# Side-chain swaps in a minibinder against TonB

The target was the energy transducer TonB from Bacteroidales.

Target sequence: MQQYLLTSSGRIIITMILALLATGAQAQFRRVITYQTVVGGNRIVDKEAFTFDSVDEEPHFPGGDGAMMKFINRERRYPAEAFDAGVQGRVLCSFIVNSDGSISNAEVLRGVEDSLNREALRIIGRMPRWVAGKIGESKVPVYCILAIPFRL

Starting binder sequence: MDELEIAMRFVEKRMTLLRFRLKDTKKNAPGDTAKIEDILRKLKSLSGAFSKLEYLMDKFGKKTMPESEIMARLQEIKDAHPAVLQ

This is the structural model for those sequences.
């Protein structure tokens, strides 16, 4: 009960496996993680996403890293409690970029403090669709990692 | 300094993934010491690179190093860590 009451997108349970994938004329092992999501009827199911280093094309923010930095800088609202206390750091987050470019299952992997952690997740939740990752010509779900910087 | 932040994010995400692989290998294949040692070597290299990048970011924020010198040192870090910073 606790897991599916805490998130509408489910939780990421990190279990890395090798998956055999045929691409063109060759078969290659590729790393995936398993994660949980909610489907119709509020049922929790396990799904797989490729790790970002095991795809042919990594997913990216539309317009690339420069555009992403501008978006983060524009969206970031430094929480007053963290600002007043002089708290700085990099909030490390993970999320799934789905085959349609949508983001799901965002969570904090390594936080700084609660207000910054919440703000990092808010920023990720405001992102537009990403350009999906690919294996060959196929768009695939990918597990992504991104640090959101907070500097005074 | 966009280039410095891009490099820091590149290193951070790779270190994080390797830490997951280390944890997974220790759980599911603890006897594969060659794989564990390889991951640890890569993590050590990435940690060193990240520390150097943090130093440069601090100098940039305090404006105690010219941007041209920061860029030259960033290139040195990239050259010293080609397998992980491409």
């Amino acid at each position: 009960m606790q897991q599916y009451l805490l998130t509408s997108s489910g939780r990421i349970i990190i279990t890395m496996i090798l998956a055999l994938l045929a691409t063109g004329a060759q078969a290659q092992f590729r790393r995936v993680i398993t994660y949980q999501t909610v489907v119709g009827g509020n049922r929790i199911v396990d799904k797989e996403a490729f790790t970002f280093d095991s795809v042919d094309e990594e997913p990216h923010f539309p317009g690339g890293d420069g555009a992403m930095m501008k978006f983060i800088n524009r969206e970031r609202r430094y929480p007053a409690e963290a600002f007043d206390a002089g708290v700085q750091g990099r909030v490390l987050c993970s999320f799934i970029v789905n085959s349609d470019g949508s983001i799901s299952n965002a969570e904090v992997l390594r936080g700084v403090e609660d207000s910054l952690n919440r703000e990092a997740l808010r920023i990720i939740g405001r992102m537009p669709r990403w350009v999906a990752g690919k294996i060959g010509e196929s768009k695939v779900p990918v597990y992504c990692i991104l640090a959101i910087p907070f500097r005074l | 300094m966009d280039e410095l932040e891009i490099a820091m994010r590149f290193v951070e995400k790779r270190m994080t993934l390797l830490r997951f692989r280390l944890k997974d290998t220790k759980k599911n294949a603890p006897g594969d010491t060659a794989k564990i040692e390889d991951i640890l070597r890569k993590l050590k290299s990435l940690s060193g690179a990240f520390s150097k990048l943090e130093y440069l970011m601090d100098k940039f924020g305090k404006k105690t190093m010219p941007e041209s010198e920061i860029m030259a040192r960033l290139q040195e870090i990239k050259d010293a860590h080609p397998a992980v910073l491409q």

Nothing was measured in a lab: every structure and every effect described here is a computer prediction.

## Helix 1 opposite target R90, E58 and M69

The first variant, E12F, replaced a glutamate on binder helix 1 that lay against target R90 and formed a salt bridge with it. Predicted affinity fell far below that of the starting design, which remained the reference, meaning the best design so far and the basis for the next swap. The variant could not be placed on the target with confidence. Phenylalanine cannot form a salt bridge, so the lost charge pair was the likely cause.

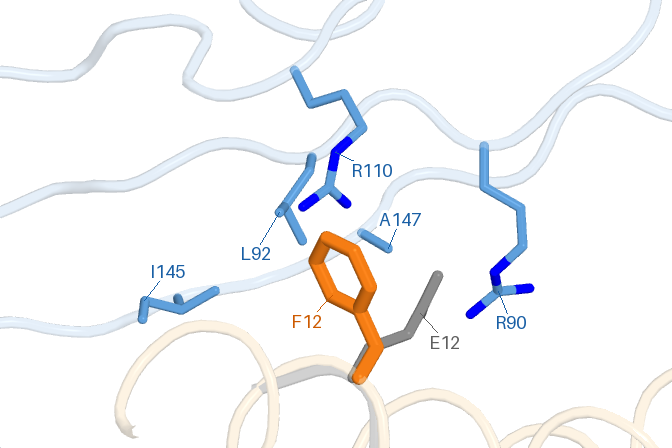
E12F overlaid on the reference pose near target R90, L92 and R110, with the old side chain gray, the new one orange and target residues blue. Each close-up shows one of several predicted models, with close polar atoms joined by dashes; the text follows the consensus of the predictions, so the two can differ.

K13R changed a binder lysine that rested on target F52 and I145 and paired with target E58. This variant scored far below the reference, and its binding mode was uncertain. Arginine keeps the positive charge, and the contacts offered no explanation for so large a drop in this background.

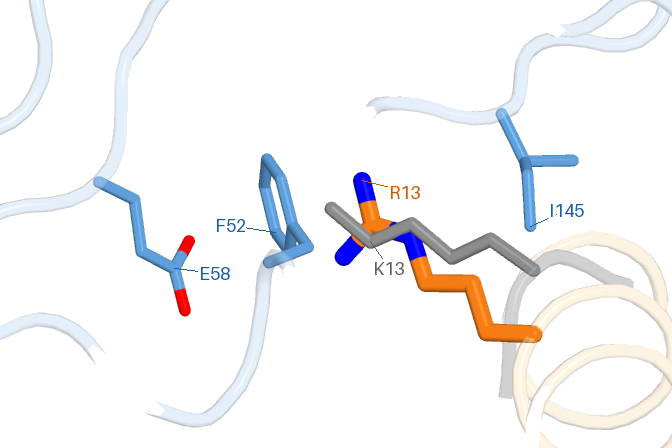
K13R beside target F52, E58 and I145.

Binder M8 leaned on target R90, and M8E put an acid in its place. The swap was predicted to be very harmful, with no reliable pose to inspect. Glutamate might have paired with the arginine, but methionine may have served better by covering its nonpolar stem. An acid here would also sit between binder E5 and E12, crowding like charges on one helix face.

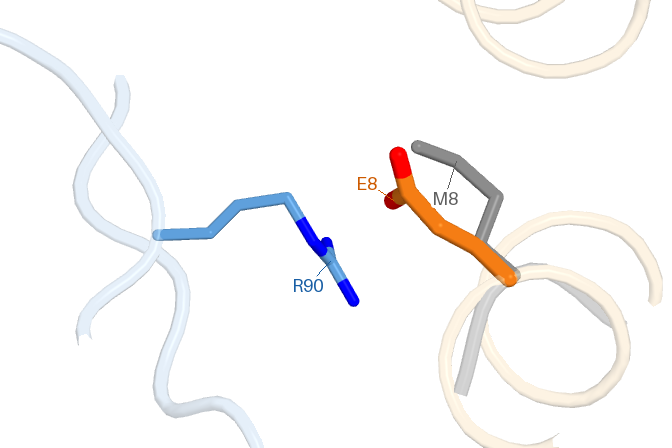
M8E superimposed on the reference pose, next to target R90.

K13F put an aromatic ring in place of the binder lysine that touched target F52, I145 and E58. Predicted affinity was much lower, and no trustworthy arrangement of the complex emerged. A ring could in principle suit the two hydrophobic neighbors, but it offers the glutamate no countercharge, which probably contributed.

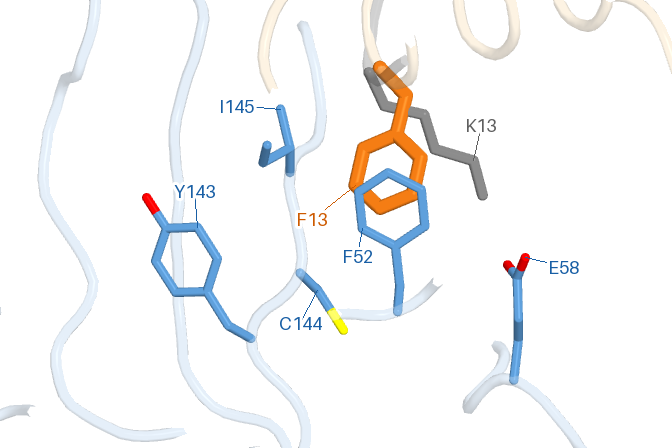
K13F laid onto the reference pose among target F52, E58, Y143 and I145.

Near the binder's N-terminus, D2N turned an aspartate lying against target M69 into its neutral amide. Predicted affinity fell steeply, and the binder's placement became doubtful. The aspartate had no salt bridge to lose, so its contacts did not account for this. One possibility is that its charge helped stabilize the start of the helix.

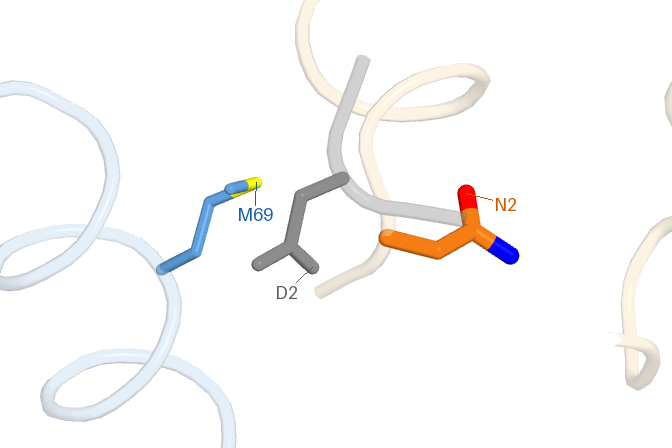
D2N overlaid on the reference pose beside target M69.

## Helix 1 along the target's strands and loops

R21P removed a binder arginine with mixed surroundings: it touched target M16 and R31, sat close to the positive charge of R31, and formed a salt bridge with target D53. The variant scored below the reference. Proline kept only the M16 contact. Elsewhere, binder L17 lost target M16, binder F20 lost target L109, and binder K35 was no longer near target R31. The missing salt bridge and proline's tendency to distort a helix probably outweighed any relief from repulsion.

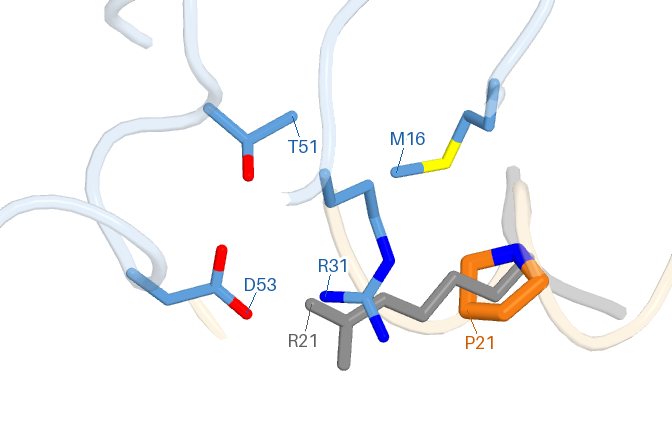
R21P with target M16, R31, T51 and D53.

E5D shortened by one methylene the binder glutamate that touched target M69 and paired with target R90. Predicted affinity was far lower. Aspartate still reached M69, but the salt bridge was gone. Farther along, binder R21 gained a hydrogen bond to target T51, while binder L17 and F20 lost contact with target M16 and I14, respectively. The position seemed to need glutamate's reach as well as its charge.

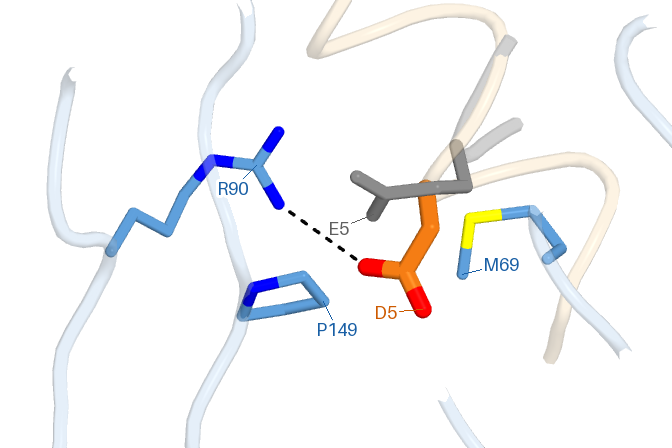
E5D near target M69, R90 and P149.

R21E reversed the charge of the binder arginine that lay by target M16, R31 and D53. This was predicted to be strongly harmful. The binder adopted a different pose, in which the new glutamate paired with target R110. In the original pose an acid might have suited R31, but it would also have faced D53, and that repulsion may have disfavored the arrangement.

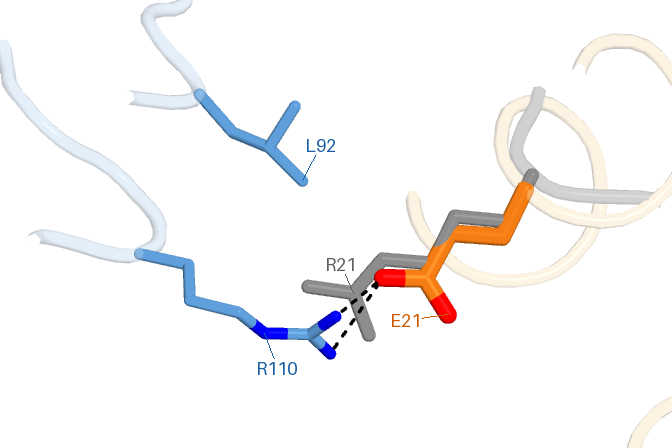
R21E near target L92 and R110, with the reference binder laid onto the new pose.

Binder T16 sat against target L92 and I145, and T16I made it larger and fully nonpolar. Predicted affinity fell. Isoleucine touched the same two residues, and binder R9 picked up target M68, but binder F20 came away from target L109. The extra bulk may have nudged the helix enough to loosen neighboring packing, even though the chemistry matched the site.

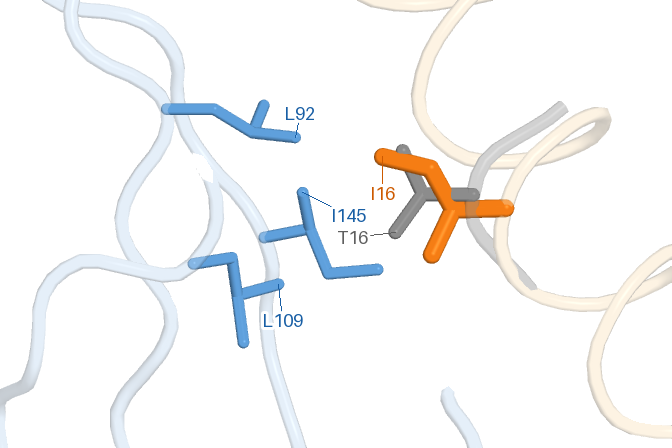
T16I against target L92, L109 and I145.

E5K placed a positive charge where the binder glutamate had contacted target M69 and bridged to target R90. The variant scored far below the reference and had no dependable pose. Most likely an attraction to R90 had become a repulsion, in keeping with the cost of losing that bridge in E5D.

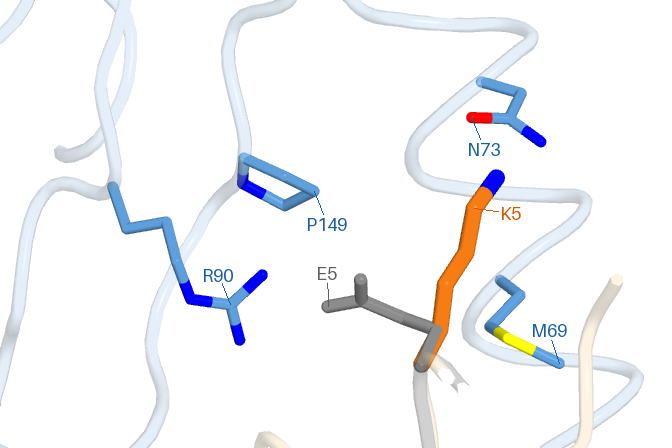
E5K superimposed on the reference pose near target M69, N73, R90 and P149.

L17F enlarged a binder leucine nestled among target M16, T51, F52 and D53. Predicted affinity fell sharply. The ring kept target T51 and F52 and reached Y143 and I145, but gave up M16 and D53, while binder K13 lost its own contact with I145. Phenylalanine apparently fitted the leucine's space poorly and intruded on the lysine's.

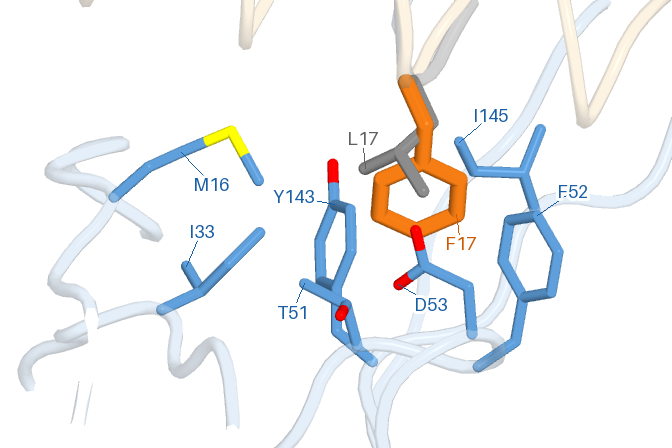
L17F among target M16, T51, F52, D53, Y143 and I145.

With K13T, a short, branched residue replaced the binder lysine that ran across target F52 and I145 to E58. The swap was predicted to be very harmful, and the modelled placement was unreliable. Threonine presumably lacked both the length to cover the hydrophobic pair and the charge to engage E58. The starting design was still the reference.

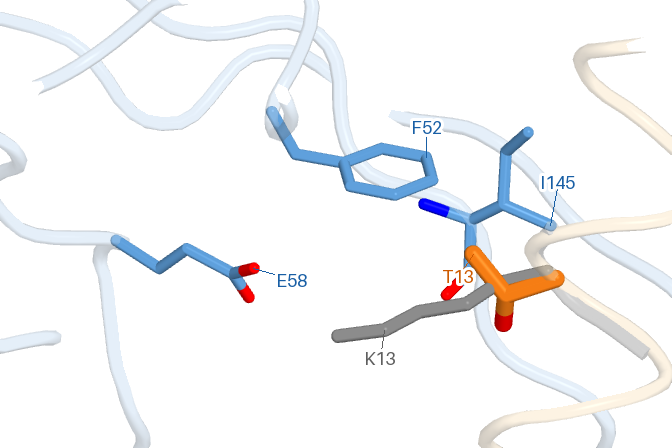
K13T laid onto the reference pose beside target F52, E58 and I145.

## Both helices around target R151 and R90

G61M added a side chain on binder helix 2, at a glycine that made no consistent contact with the target. Predicted affinity rose, and this variant became the reference. The methionine settled against target R151, a loop residue that binder M57 also touched. Meanwhile binder R9 gained target M68, and binder R21 lost target M16. The added packing probably helped, and methionine's greater preference for helices may have contributed too.

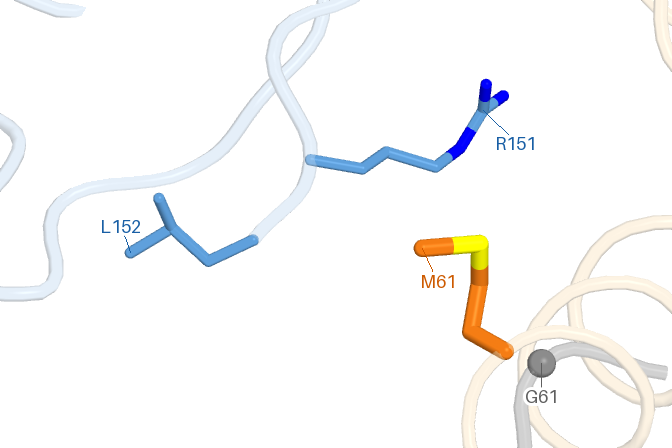
G61M next to target R151 and L152.

With M61 carried forward, E12M replaced the binder glutamate, which in this reference paired with target R90 and touched target L92. Predicted affinity was much lower, and the complex could not be modelled with confidence. Methionine is similar in length and could suit the leucine, so this result and E12F together pointed to the carboxylate as the important feature.

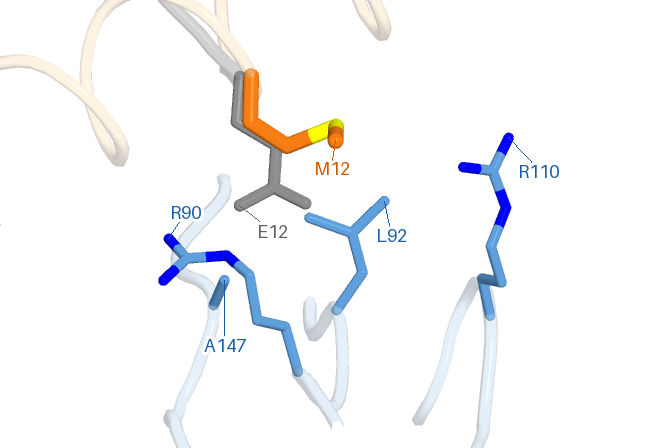
E12M overlaid on the reference pose near target R90, L92, R110 and A147.

E5R reversed the charge of binder E5, which now lay against target M69 and P149 and formed salt bridges with target R90 and R151. The variant scored far below the reference, with no convincing pose. An arginine facing two target arginines would be expected to repel both.

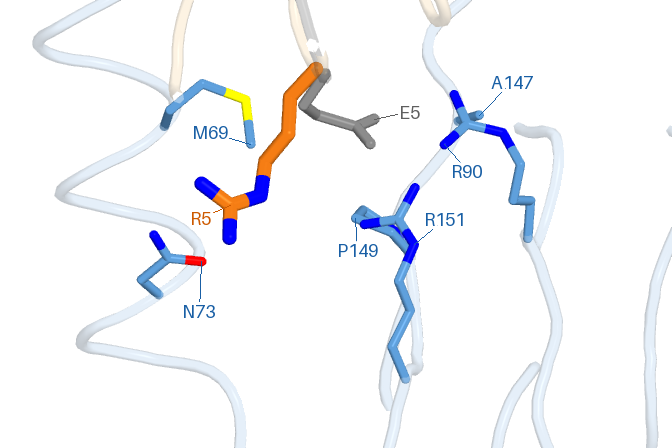
E5R laid onto the reference pose among target M69, R90, P149 and R151.

R9N put a small, neutral amide in place of a binder arginine that paired with target D65 and rested on target M68 and L146. The swap was predicted to be helpful, and G61M/R9N became the reference. Asparagine made hydrogen bonds to target R90 and to the backbone of target A147, and binder D2 gained one to target N73. A short side chain bonded to the target's strands may have seated the helix better than the long, flexible arginine had, despite the lost salt bridge.

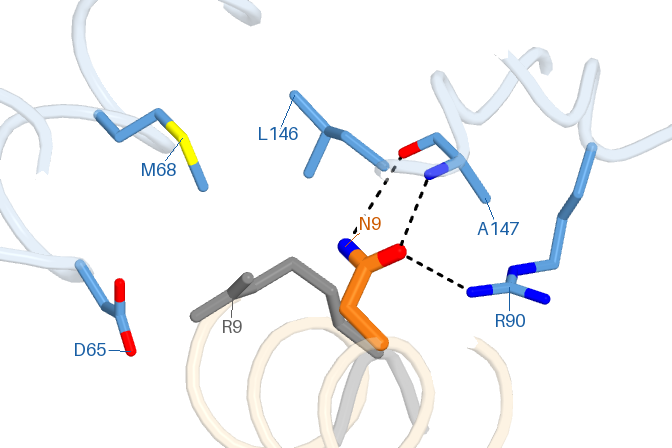
R9N with target D65, M68, R90, L146 and A147.

## The middle and ends of helix 1

K13R was tried again, now alongside N9 and M61, with the binder lysine still touching target F52 and I145 and paired with target E58. Predicted affinity was about unchanged, and the reference kept its lysine. Arginine preserved those interactions, although binder N9 lost its hydrogen bond to target R90. The same swap had been very costly in the starting design, so perhaps a better-anchored interface could absorb the change in shape.

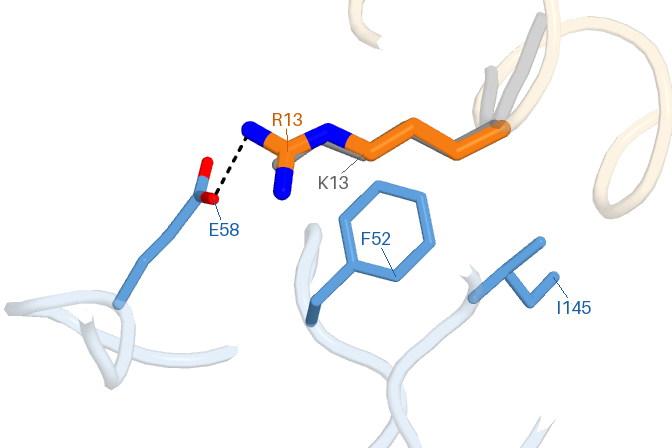
K13R with target F52, E58 and I145.

D24Q lengthened and neutralized a binder aspartate that lay against target M16, toward the far end of helix 1. It was predicted to be harmless, scoring about level with the reference, and was not carried forward. Glutamine only grazed target T15 and M16, which suggested that neither the charge nor this peripheral contact mattered much.

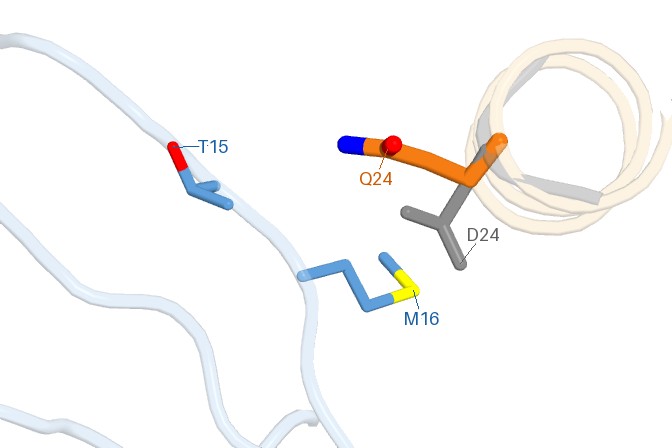
D24Q beside target T15 and M16.

E5R was also repeated on the G61M/R9N reference, where the binder glutamate still touched target M69 and P149 and bridged target R90 and R151. Predicted affinity fell a long way. The binder moved to another pose, in which the arginine had no lasting contact with the target. Repulsion from the two target arginines was again the likely reason.

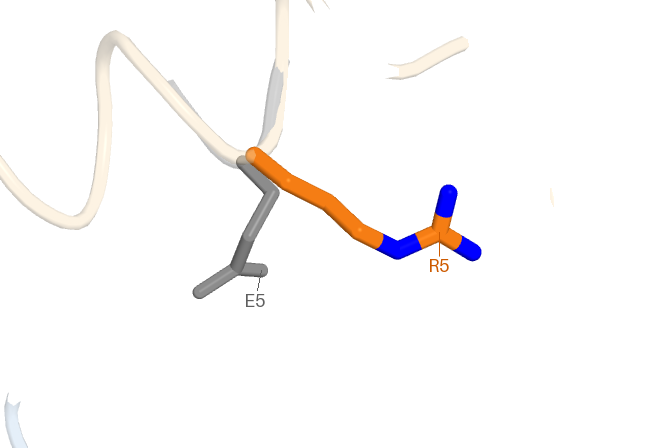
E5R with the reference binder laid onto the new pose and no target residue near enough to draw.

## The whole interface

The best design overall was G61M/R9N, whose predicted affinity was far higher than that of the starting design.

Final binder sequence: MDELEIAMNFVEKRMTLLRFRLKDTKKNAPGDTAKIEDILRKLKSLSGAFSKLEYLMDKFMKKTMPESEIMARLQEIKDAHPAVLQ

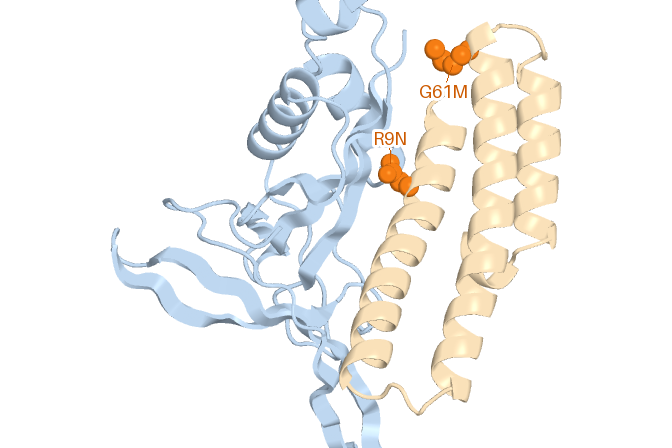
The final complex, with the target pale blue, the binder pale orange and the side chains changed by G61M/R9N as orange spheres.

The predictions favored a binder that met the target's arginines with well-placed acids and nonpolar packing. Binder E5 paired with target R90 and R151, and binder E12 with target R90 and R110. Every replacement of either glutamate was predicted to be very harmful, even aspartate at position 5. Around them, methionine was preferred to glutamate at binder position 8 and to glycine at 61. Asparagine, able to bond to the backbone of target A147, was preferred to arginine at binder position 9, and aspartate to asparagine at 2.

Farther along helix 1, the predictions favored a long, positive side chain at binder position 13 to cross target F52 and I145 and reach E58. Lysine served throughout, whereas arginine was tolerated in G61M/R9N but not in the starting design. Modest size suited the neighboring positions, with threonine at 16 and leucine at 17, while arginine was preferred at 21 and position 24 accepted glutamine. The changes to avoid, by these predictions, were a positive or shortened side chain at binder position 5, loss of charge at 2, 12 or 13, an acid at 8 or 21, extra bulk at 16 or 17, and proline at 21.